The target is the Mu-like prophage FluMu N-terminal domain-containing protein.

Target sequence: MTDNTVRVRVAGSQFRFDREQFTRDDTLEVLERVAAKHPNTLEPVDSDDGDEEDDDIEPIPEDELDPHPSELTVDELETRLGNVDDLELLHGILEAEQSNKKRDTAVDSITGRLAELEG

Starting antibody Fv, with heavy and light chains each numbered sequentially: VH: EVQLVQSGAEVKKPGASVKVSCKASGYTPTYYFMHWVRQAPGQGLEWIGGIAMSAGTAYYRRKFQGRVTMTADTSTSTVYMELSSLRSEDTAVYYCARIRWKRGKVILAFAYWGQGTLVTVSS VL: DVQVTQSPSSLSASVGDRVTITCRSSQSYSSSNPFRGLSWYLHKPGKAPQLLIYDISSLESGVPDRFSGSGSGTDFTLTISSLQPEDFATYYCLQWYGSLWTFGQGTKVEIK

The two are predicted to dock like this:
């Protein structure tokens, strides 16, 4: 006799299960009752994905950027960019740079990071 | 609806150049790279390179470096691929392609393709 | 330089057969940086390639569930559980690595 399991994705920043640590977007099989106890952290991964529509990129609004790229030198920005893998954040940073200082080297650095992440 | 519409077939002589266009619609093109892929008769698919439309920065496979130039016109949402010093082995169908974006996450796969452009290089 | 080798280069099969195609990459993927850039395509003459599988094992929307992908490290597999008449085509794997895209050389699936 087996309990039902469900495949889930970690929607929070991390999740610890069965002495293992999982991070955002990791997938694992858990009992249905485990998934039900963690509805904000675990979301079902389906063969029937309920969010199947292609969404366009929605850049992070300029007033939500912290730090704003204008607050950084190009070197500081490049260092920050190395730790950014969220495309909506990167496009937000790009739009903010282009609408403010428009530093050529900053734009090149942001575009280079985008190339590393979206090929 | 995402659509990639390419220019029509071309017939060229060896040594000439060809410029193929890919017009994008149904999304914000400045947020995506446009990629080019070709297939010569009897051969497999081959990635040529890609261009970031916002900055005009292009990246090419080493084999094509020096012969290929990709450009973008953001006002018309159109990307161009120009291949110079054509040889008979450049006869191929050329495709533009784009990755999929889904739920705040890039999906590193070509989900959208143009219809293809046949380029024939013959004496 | 990443190299991606498919096998077999061609195969003959009948409707209803289970078909397995493999793709081997010269670059290994690790559990600490799981690779999401391996995908599978179907290609028929006169048509654009069609994405079947992304991120190794994720089924593209609208693709029948007889298609499945698996693999880790350097070895990846596309499986068609019961071949249908519309599945006779050439299949490609595609790897993203180091900002470069590399196709396997293709596997032609022909009617026996």
């Amino acid at each position: 006799m087996t309990d039902n399991t469900v495949r889930v994705r970690v929607a929070g920043s991390q999740f610890r299960f069965d002495r293992e640590q999982f991070t955002r977007d990791d997938t694992l099989e858990v009992l249905e009752r485990v998934a039900a106890k963690h509805p904000n952290t675990l979301e079902p991964v389906d063969s029937d994905d309920g969010d199947e529509e292609d969404d366009d990129i929605e850049p992070i609004p300029e007033d939500e950027l912290d730090p704003h790229p204008s607050e950084l030198t190009v070197d500081e920005l490049e260092t920050r960019l190395g730790n950014v893998d969220d495309l909506e954040l990167l496009h937000g940073i790009l739009e903010a740079e282009q609408s403010n200082k428009k530093r050529d080297t900053a734009v090149d650095s942001i575009t280079g990071r985008l190339a590393e992440l979206e090929g | 609806e995402v659509q990639l519409v390419q220019s029509g077939a071309e017939v060229k002589k060896p040594g000439a150049s060809v410029k193929v266009s890919c017009k994008a619609s149904g999304y914000t093109p400045t947020y995506y790279f446009m990629h080019w892929v070709r297939q010569a008769p009897g051969q497999g698919l081959e990635w040529i390179g890609g261009i970031a439309m916002s900055a005009g920065t292009a990246y090419y496979r080493r084999k094509f470096q020096g012969r290929v130039t990709m450009t973008a016109d953001t006002s018309t949402s159109t990307v161009y691929m120009e291949l110079s010093s054509l040889r008979s082995e450049d006869t191929a169908v050329y495709y533009c392609a784009r990755i999929r974006w889904k739920r705040g996450k890039v999906i590193l796969a070509f989900a959208y393709w143009g219809q293809g452009t046949l380029v024939t290089v013959s004496s | 330089d990443v190299q991606v080798t498919q096998s077999p280069s061609s195969l003959s099969a009948s409707v209803g057969d289970r078909v397995t195609i493999t793709c081997r990459s010269s670059q290994s993927y690790s559990s600490s940086n799981p690779f999401r850039g391996l995908s599978w395509y179907l290609h028929k003459p006169g048509k654009a390639p069609q994405l079947l599988i992304y991120d190794i094992s994720s089924l593209e929307s609208g693709v029948p569930d007889r298609f499945s992908g698996s693999g880790s490290g350097t070895d990846f597999t596309l499986t068609i559980s019961s071949l249908q008449p519309e599945d006779f085509a050439t299949y490609y794997c595609l790897q993203w690595y180091g900002s470069l895209w590399t196709f396997g050389q293709g596997t032609k699936v022909e009617i026996k």

All structures and binding effects here are computed predictions, not experimental measurements.

## Candidate 1: heavy K102H

Heavy K102, in CDR-H3, forms a salt bridge with target D49 and rests against E52. Is heavy K102H a gain, a loss or neutral for binding?

Result: Neutral, by prediction. The histidine only grazes target E53 and D54, so the lost salt bridge seems to matter little. The starting design remains the baseline.

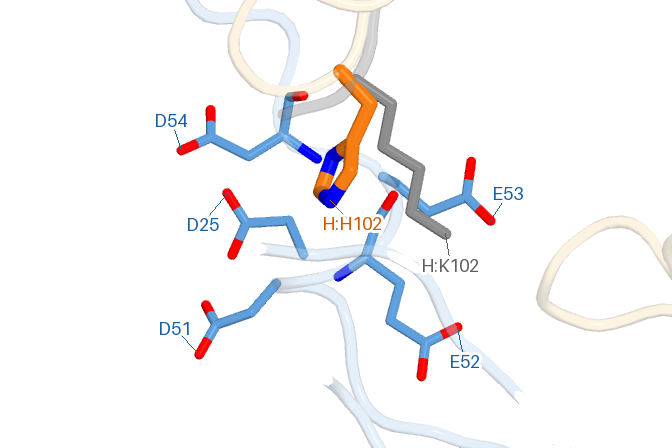
Heavy K102H near target E52, E53 and D54, with the old binder overlaid on the new pose (old side chain gray, new orange, target residues blue). The close-ups each come from a single predicted structure, whose polar contacts are dashed; the text goes by what most predictions agree on, which may be fewer bonds.

## Candidate 2: heavy A52L

Heavy A52, in CDR-H2, hardly reaches target T111. Does heavy A52L make a better or a worse binder?

Result: A far better predicted binder. Leucine settles against target H91 and T111, probably filling space between two helices that alanine leaves open. The pose shifts, bringing heavy A55 onto target L94 and heavy T57 onto target T111. This becomes the baseline.

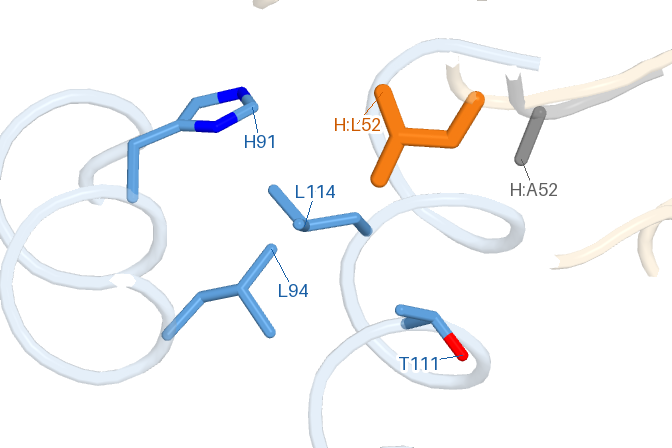
Heavy A52L among target H91, L94, T111 and L114.

## Candidate 3: heavy F33M

Heavy F33, in CDR-H1, lies across target L114, A115, E118 and G119. Should heavy F33M be avoided?

Result: Yes, predicted binding drops. Methionine merely brushes target E118 and G119, and heavy I99 loses contact with target E118. A flexible chain seems a poor substitute for the broad ring. The baseline stands.

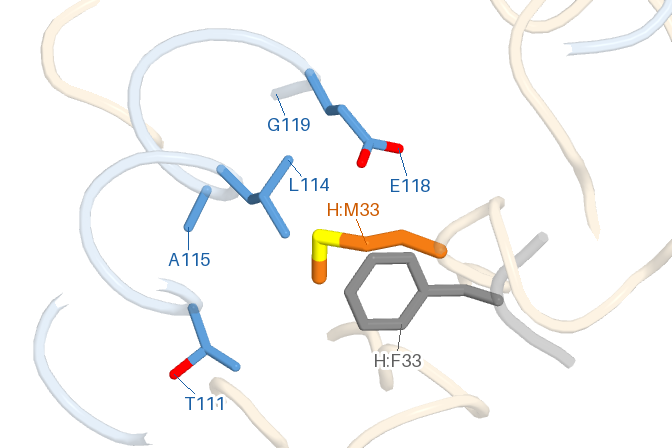
Heavy F33M beside target L114, A115, E118 and G119.

## Candidate 4: heavy W101Y

Heavy W101, in CDR-H3, hydrogen-bonds with target D54 and D55 and leans on I57 and L87. Is heavy W101Y a gain, a loss or neutral?

Result: Neutral in the model. Tyrosine keeps the contacts with target I57 and L87 and a backbone bond to D55, and adds a hydrogen bond to E88. One aromatic side chain apparently stands in for the other. The baseline is unchanged.

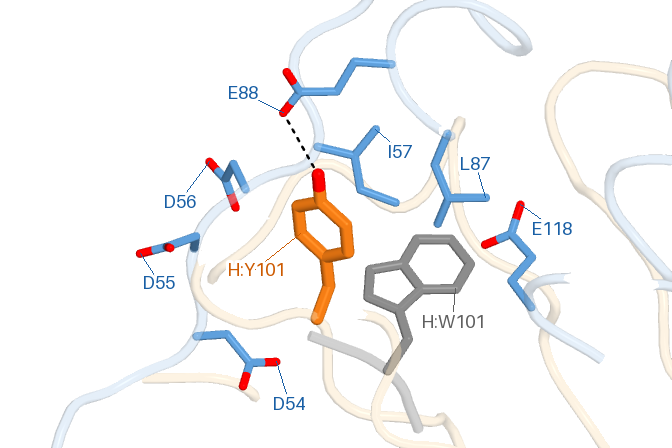
Heavy W101Y with target D55, I57, L87 and E88.

## Candidate 5: heavy W101R

Heavy W101R puts a positive charge where the same tryptophan meets target D54, D55, I57 and L87. Is the binder better or worse for it?

Result: Better, as computed. Arginine gives up the hydrogen bonds to target D54 and D55, but still lies against I57 and L87 and forms a salt bridge with E118. Its long chain probably preserves packing while offering this acidic surface a charge neither aromatic residue has. The edit joins the baseline.

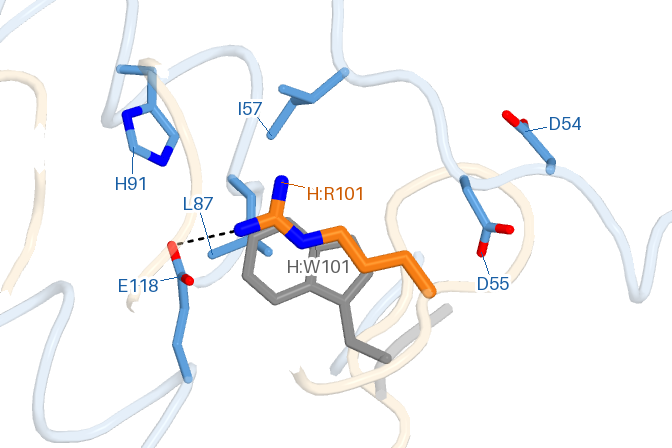
Heavy W101R with target D54, D55, I57, L87 and E118.

## Candidate 6: heavy S54Y

Heavy S54, in CDR-H2, makes only glancing contact with target H91, L94 and Q98. Should heavy S54Y be avoided?

Result: Yes, binding is expected to fall. Tyrosine presses against target L94, E95 and Q98, while heavy V106 loses a backbone hydrogen bond to target N40. With packing increased, the contacts do not clearly explain the loss. The baseline keeps serine.

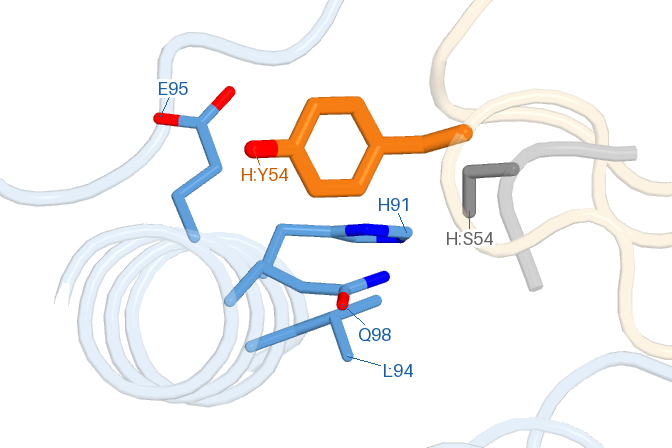
Heavy S54Y facing target H91, L94, E95 and Q98.

## Candidate 7: heavy F33L and light S61Y

Heavy F33 covers target L114, A115 and E118, while light S61, in CDR-L2, has no lasting contact with the target. Is heavy F33L with light S61Y a gain, a loss or neutral?

Result: A predicted loss. Heavy L33 only skims target A115, E118 and G119, and light Y61 remains unengaged. Losing the ring is the likelier cause, given heavy F33M, though this pair does not isolate it. Neither edit is kept.

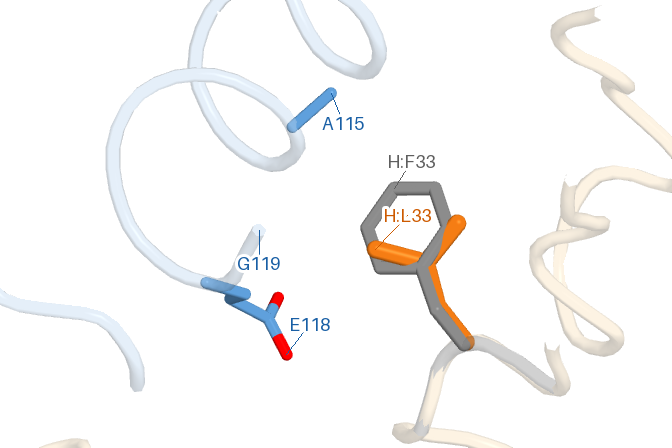
Heavy F33L near target A115, E118 and G119, with the old binder overlaid on the new pose.

## Candidate 8: heavy R103N and light W96K

Heavy R103, in CDR-H3, forms a salt bridge with target D51, and light W96, in CDR-L3, rests on target E116 and G119. Do heavy R103N and light W96K make a better or a worse binder?

Result: A better binder, by prediction. Heavy N103 hydrogen-bonds to the backbone of target G50 and E52, and light K96 to that of target A115 and E116. Heavy R101 also gains a salt bridge with target E88. Lysine may suit the exposed carbonyls at the end of the target's last helix, but neither edit can be credited alone. Both enter the baseline.

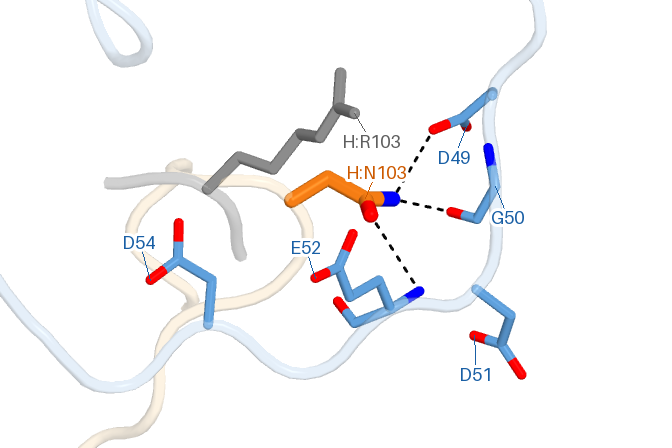
Heavy R103N near target G50, D51 and E52, with the old binder overlaid on the new pose.

## Candidate 9: light K96E and S99G

Light K96 bonds to the backbone of target A115 and E116, and its CDR-L3 neighbour S99 sits against target A115. Should light K96E with light S99G be avoided?

Result: Yes, modelled binding weakens. Both new residues make only faint contact with target A115 and E116, and light W101 loses its hydrogen bond to target G119. Glutamate cannot donate lysine's hydrogen bonds and may be repelled by nearby acids, though the glycine could also contribute. The baseline stands.

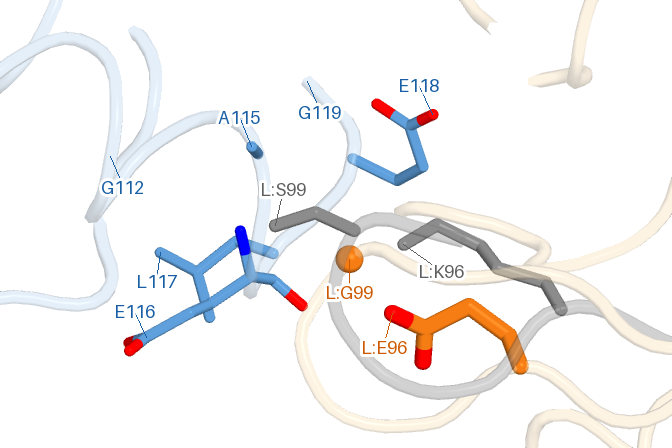
Light K96E and S99G beside target A115, E116 and G119.

## Candidate 10: heavy P29S

Heavy P29, in CDR-H1, makes no consistent contact with the target. Is heavy P29S a gain, a loss or neutral?

Result: A computed gain. Serine only grazes target D56, but the pose shifts. Hydrogen bonds form from the heavy A55 backbone to target Q98 and from heavy T57 to target T111, and heavy F33 reaches T111 too. Those from heavy Y31 to target H91 and heavy Y59 to target T111 disappear. Removing proline's constraint may let the binder seat better. The edit is carried forward.

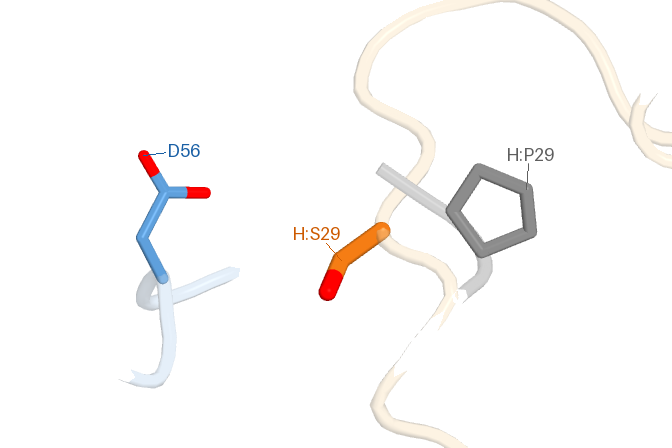
Heavy P29S near target D56, with the old binder overlaid on the new pose.

## Candidate 11: heavy N103G

Heavy N103 now only brushes target G50, E52 and D55. Does heavy N103G make a better or a worse binder?

Result: Neither; predicted binding stays comparable. Glycine has no stable contact, and light K96 loses its bond to target E116. The asparagine side chain seems to add little in this pose. The baseline is unchanged.

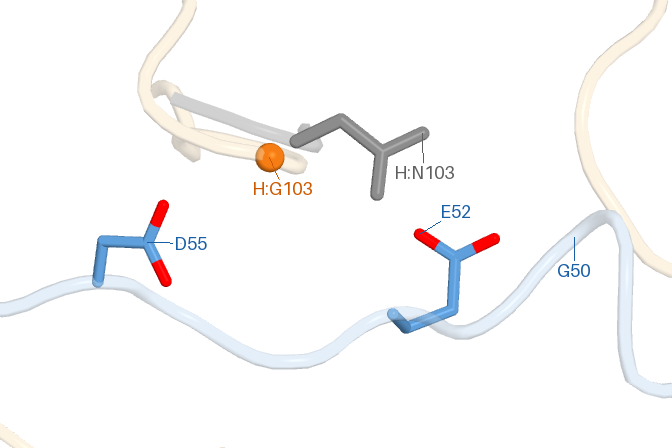
Heavy N103G near target G50, E52 and D55.

## Candidate 12: heavy Y59V and light F35I

Heavy Y59, in CDR-H2, touches target A115 and hydrogen-bonds to the G119 backbone. Light F35, in CDR-L1, rests on target L117. Should heavy Y59V with light F35I be avoided?

Result: Not necessarily; the pair is predicted to be neutral. Heavy V59 scarcely reaches target T111 and A115, and light I35 loses touch with the target. Neither ring appears essential, but the baseline retains both.

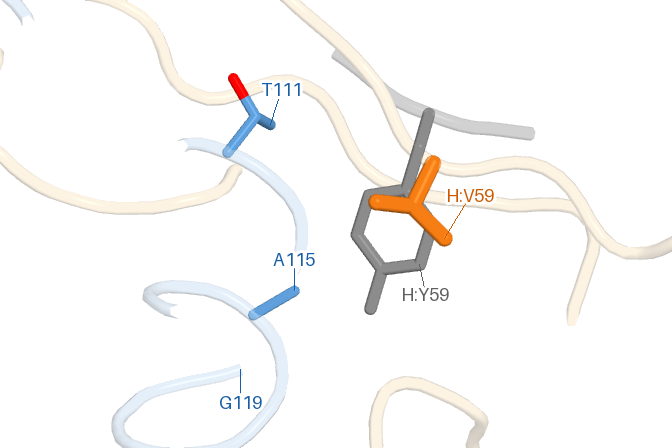
Heavy Y59V with target T111, A115 and G119.

## Candidate 13: light F35L

Light F35L alone replaces the ring that meets target L117. Is it a gain, a loss or neutral?

Result: Neutral, as modelled. Leucine makes no lasting contact. Light R36 takes up a bond to target E116 as light K96 loses one, but also approaches the like-charged target R113. The contact with target L117 again looks dispensable. The baseline stands.

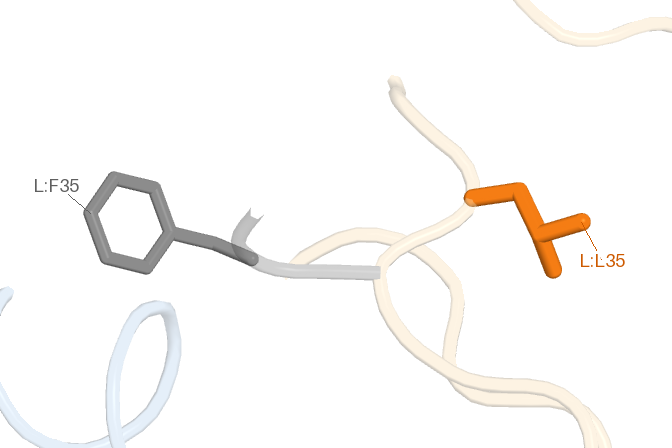
Light F35L, with the old binder overlaid on the new pose and no target residue close enough to draw.

## Candidate 14: heavy T57Y

Heavy T57, in CDR-H2, nestles against target V107 and T111 and hydrogen-bonds to the latter. Does heavy T57Y make a better or a worse binder?

Result: A worse predicted binder. Tyrosine still touches target T111 but loses the hydrogen bond and the V107 contact, and heavy A55 no longer bonds to target Q98. The ring is probably too bulky for this close approach to the helix. The baseline keeps threonine.

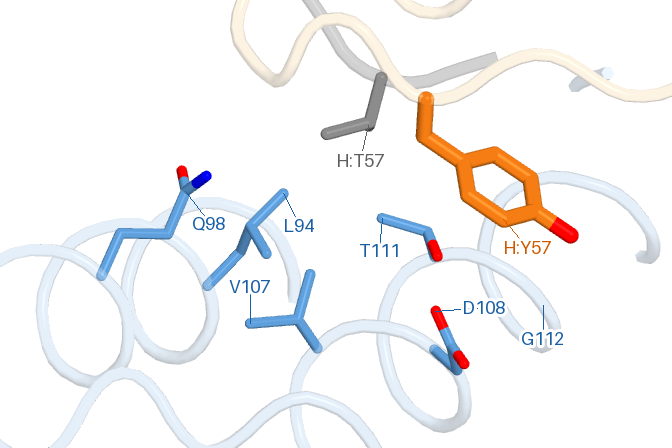
Heavy T57Y among target Q98, V107 and T111.

## Candidate 15: heavy I99E

Heavy I99, in CDR-H3, lies against target E118. Should heavy I99E be avoided?

Result: Yes, computed binding drops. Glutamate hardly meets target E118 and G119. Heavy Y59 gains hydrogen bonds, but heavy A55 and T57 lose theirs. Placing one acid beside another likely trades useful packing for repulsion. The edit is not kept.

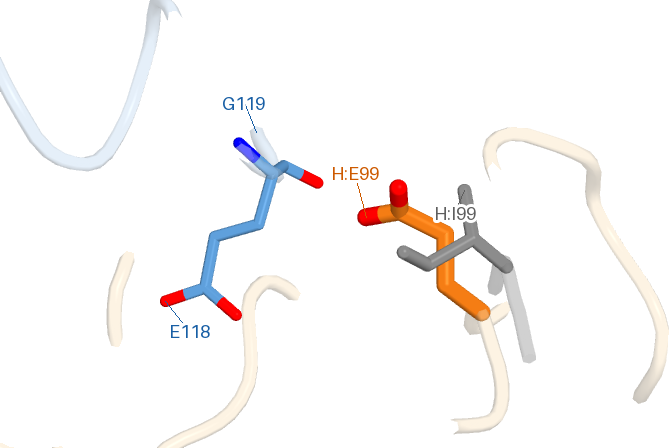
Heavy I99E beside target E118 and G119.

## Candidate 16: heavy F33L and N103S

Heavy F33 spans target T111, L114, A115, E118 and G119, while heavy N103 skims target G50, E52 and D55. Is heavy F33L with heavy N103S a gain, a loss or neutral?

Result: A large predicted loss. Heavy L33 holds only target A115 and E118, and heavy S103 makes a backbone hydrogen bond to target D55. The pose shifts, parting heavy L52 from target H91 and breaking the hydrogen bonds of heavy A55 and T57. Earlier results at both positions point to the missing ring, although the edits are not separated here. The baseline stands.

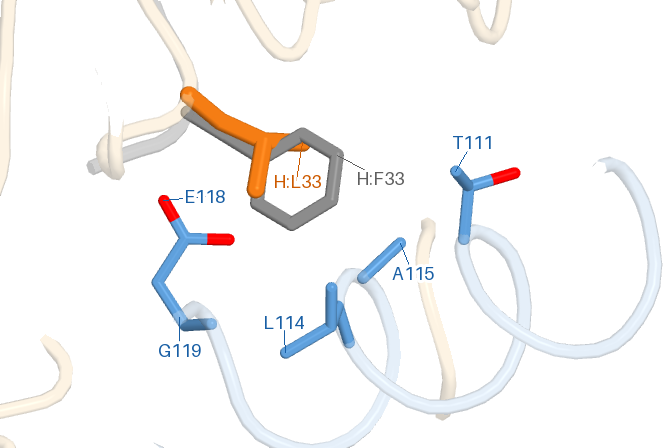
Heavy F33L with target T111, L114, A115, E118 and G119.

## The overall best design

Candidate 10 ranks best and is predicted to bind far better than the start, with a confidently modelled interface. It carries heavy P29S, A52L, W101R and R103N, and light W96K.

Final sequence: VH: EVQLVQSGAEVKKPGASVKVSCKASGYTSTYYFMHWVRQAPGQGLEWIGGILMSAGTAYYRRKFQGRVTMTADTSTSTVYMELSSLRSEDTAVYYCARIRRKNGKVILAFAYWGQGTLVTVSS VL: DVQVTQSPSSLSASVGDRVTITCRSSQSYSSSNPFRGLSWYLHKPGKAPQLLIYDISSLESGVPDRFSGSGSGTDFTLTISSLQPEDFATYYCLQKYGSLWTFGQGTKVEIK

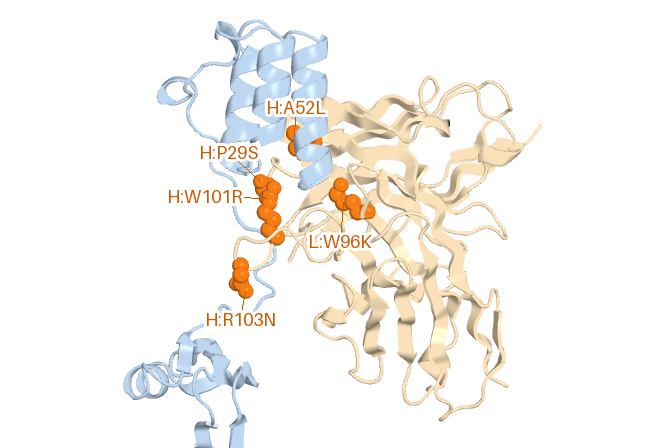
The final complex, with the target pale blue, the binder pale orange and side chains that differ from the start as orange spheres.

## What the target wants

The predictions favor a close fit against the target's helices: an aromatic ring at heavy 33 across target T111 to G119, leucine at heavy 52 against target H91, and compact polar residues at heavy 54 and 57. Around target E118, they favor a hydrophobic side chain at heavy 99 and arginine at heavy 101. Serine is preferred to proline at heavy 29. Lysine at light 96 appears to suit the end of the last helix, though it is tested only in paired edits.

Heavy Y31 on target H91 and E95, and heavy R98 paired with target D54, also support the modelled interface but are never varied. Heavy 59, 102 and 103 and light 35 tolerate some substitution. The predictions argue against removing the heavy F33 ring, putting tyrosine at heavy 54 or 57, and adding acidic residues near target E116 and E118.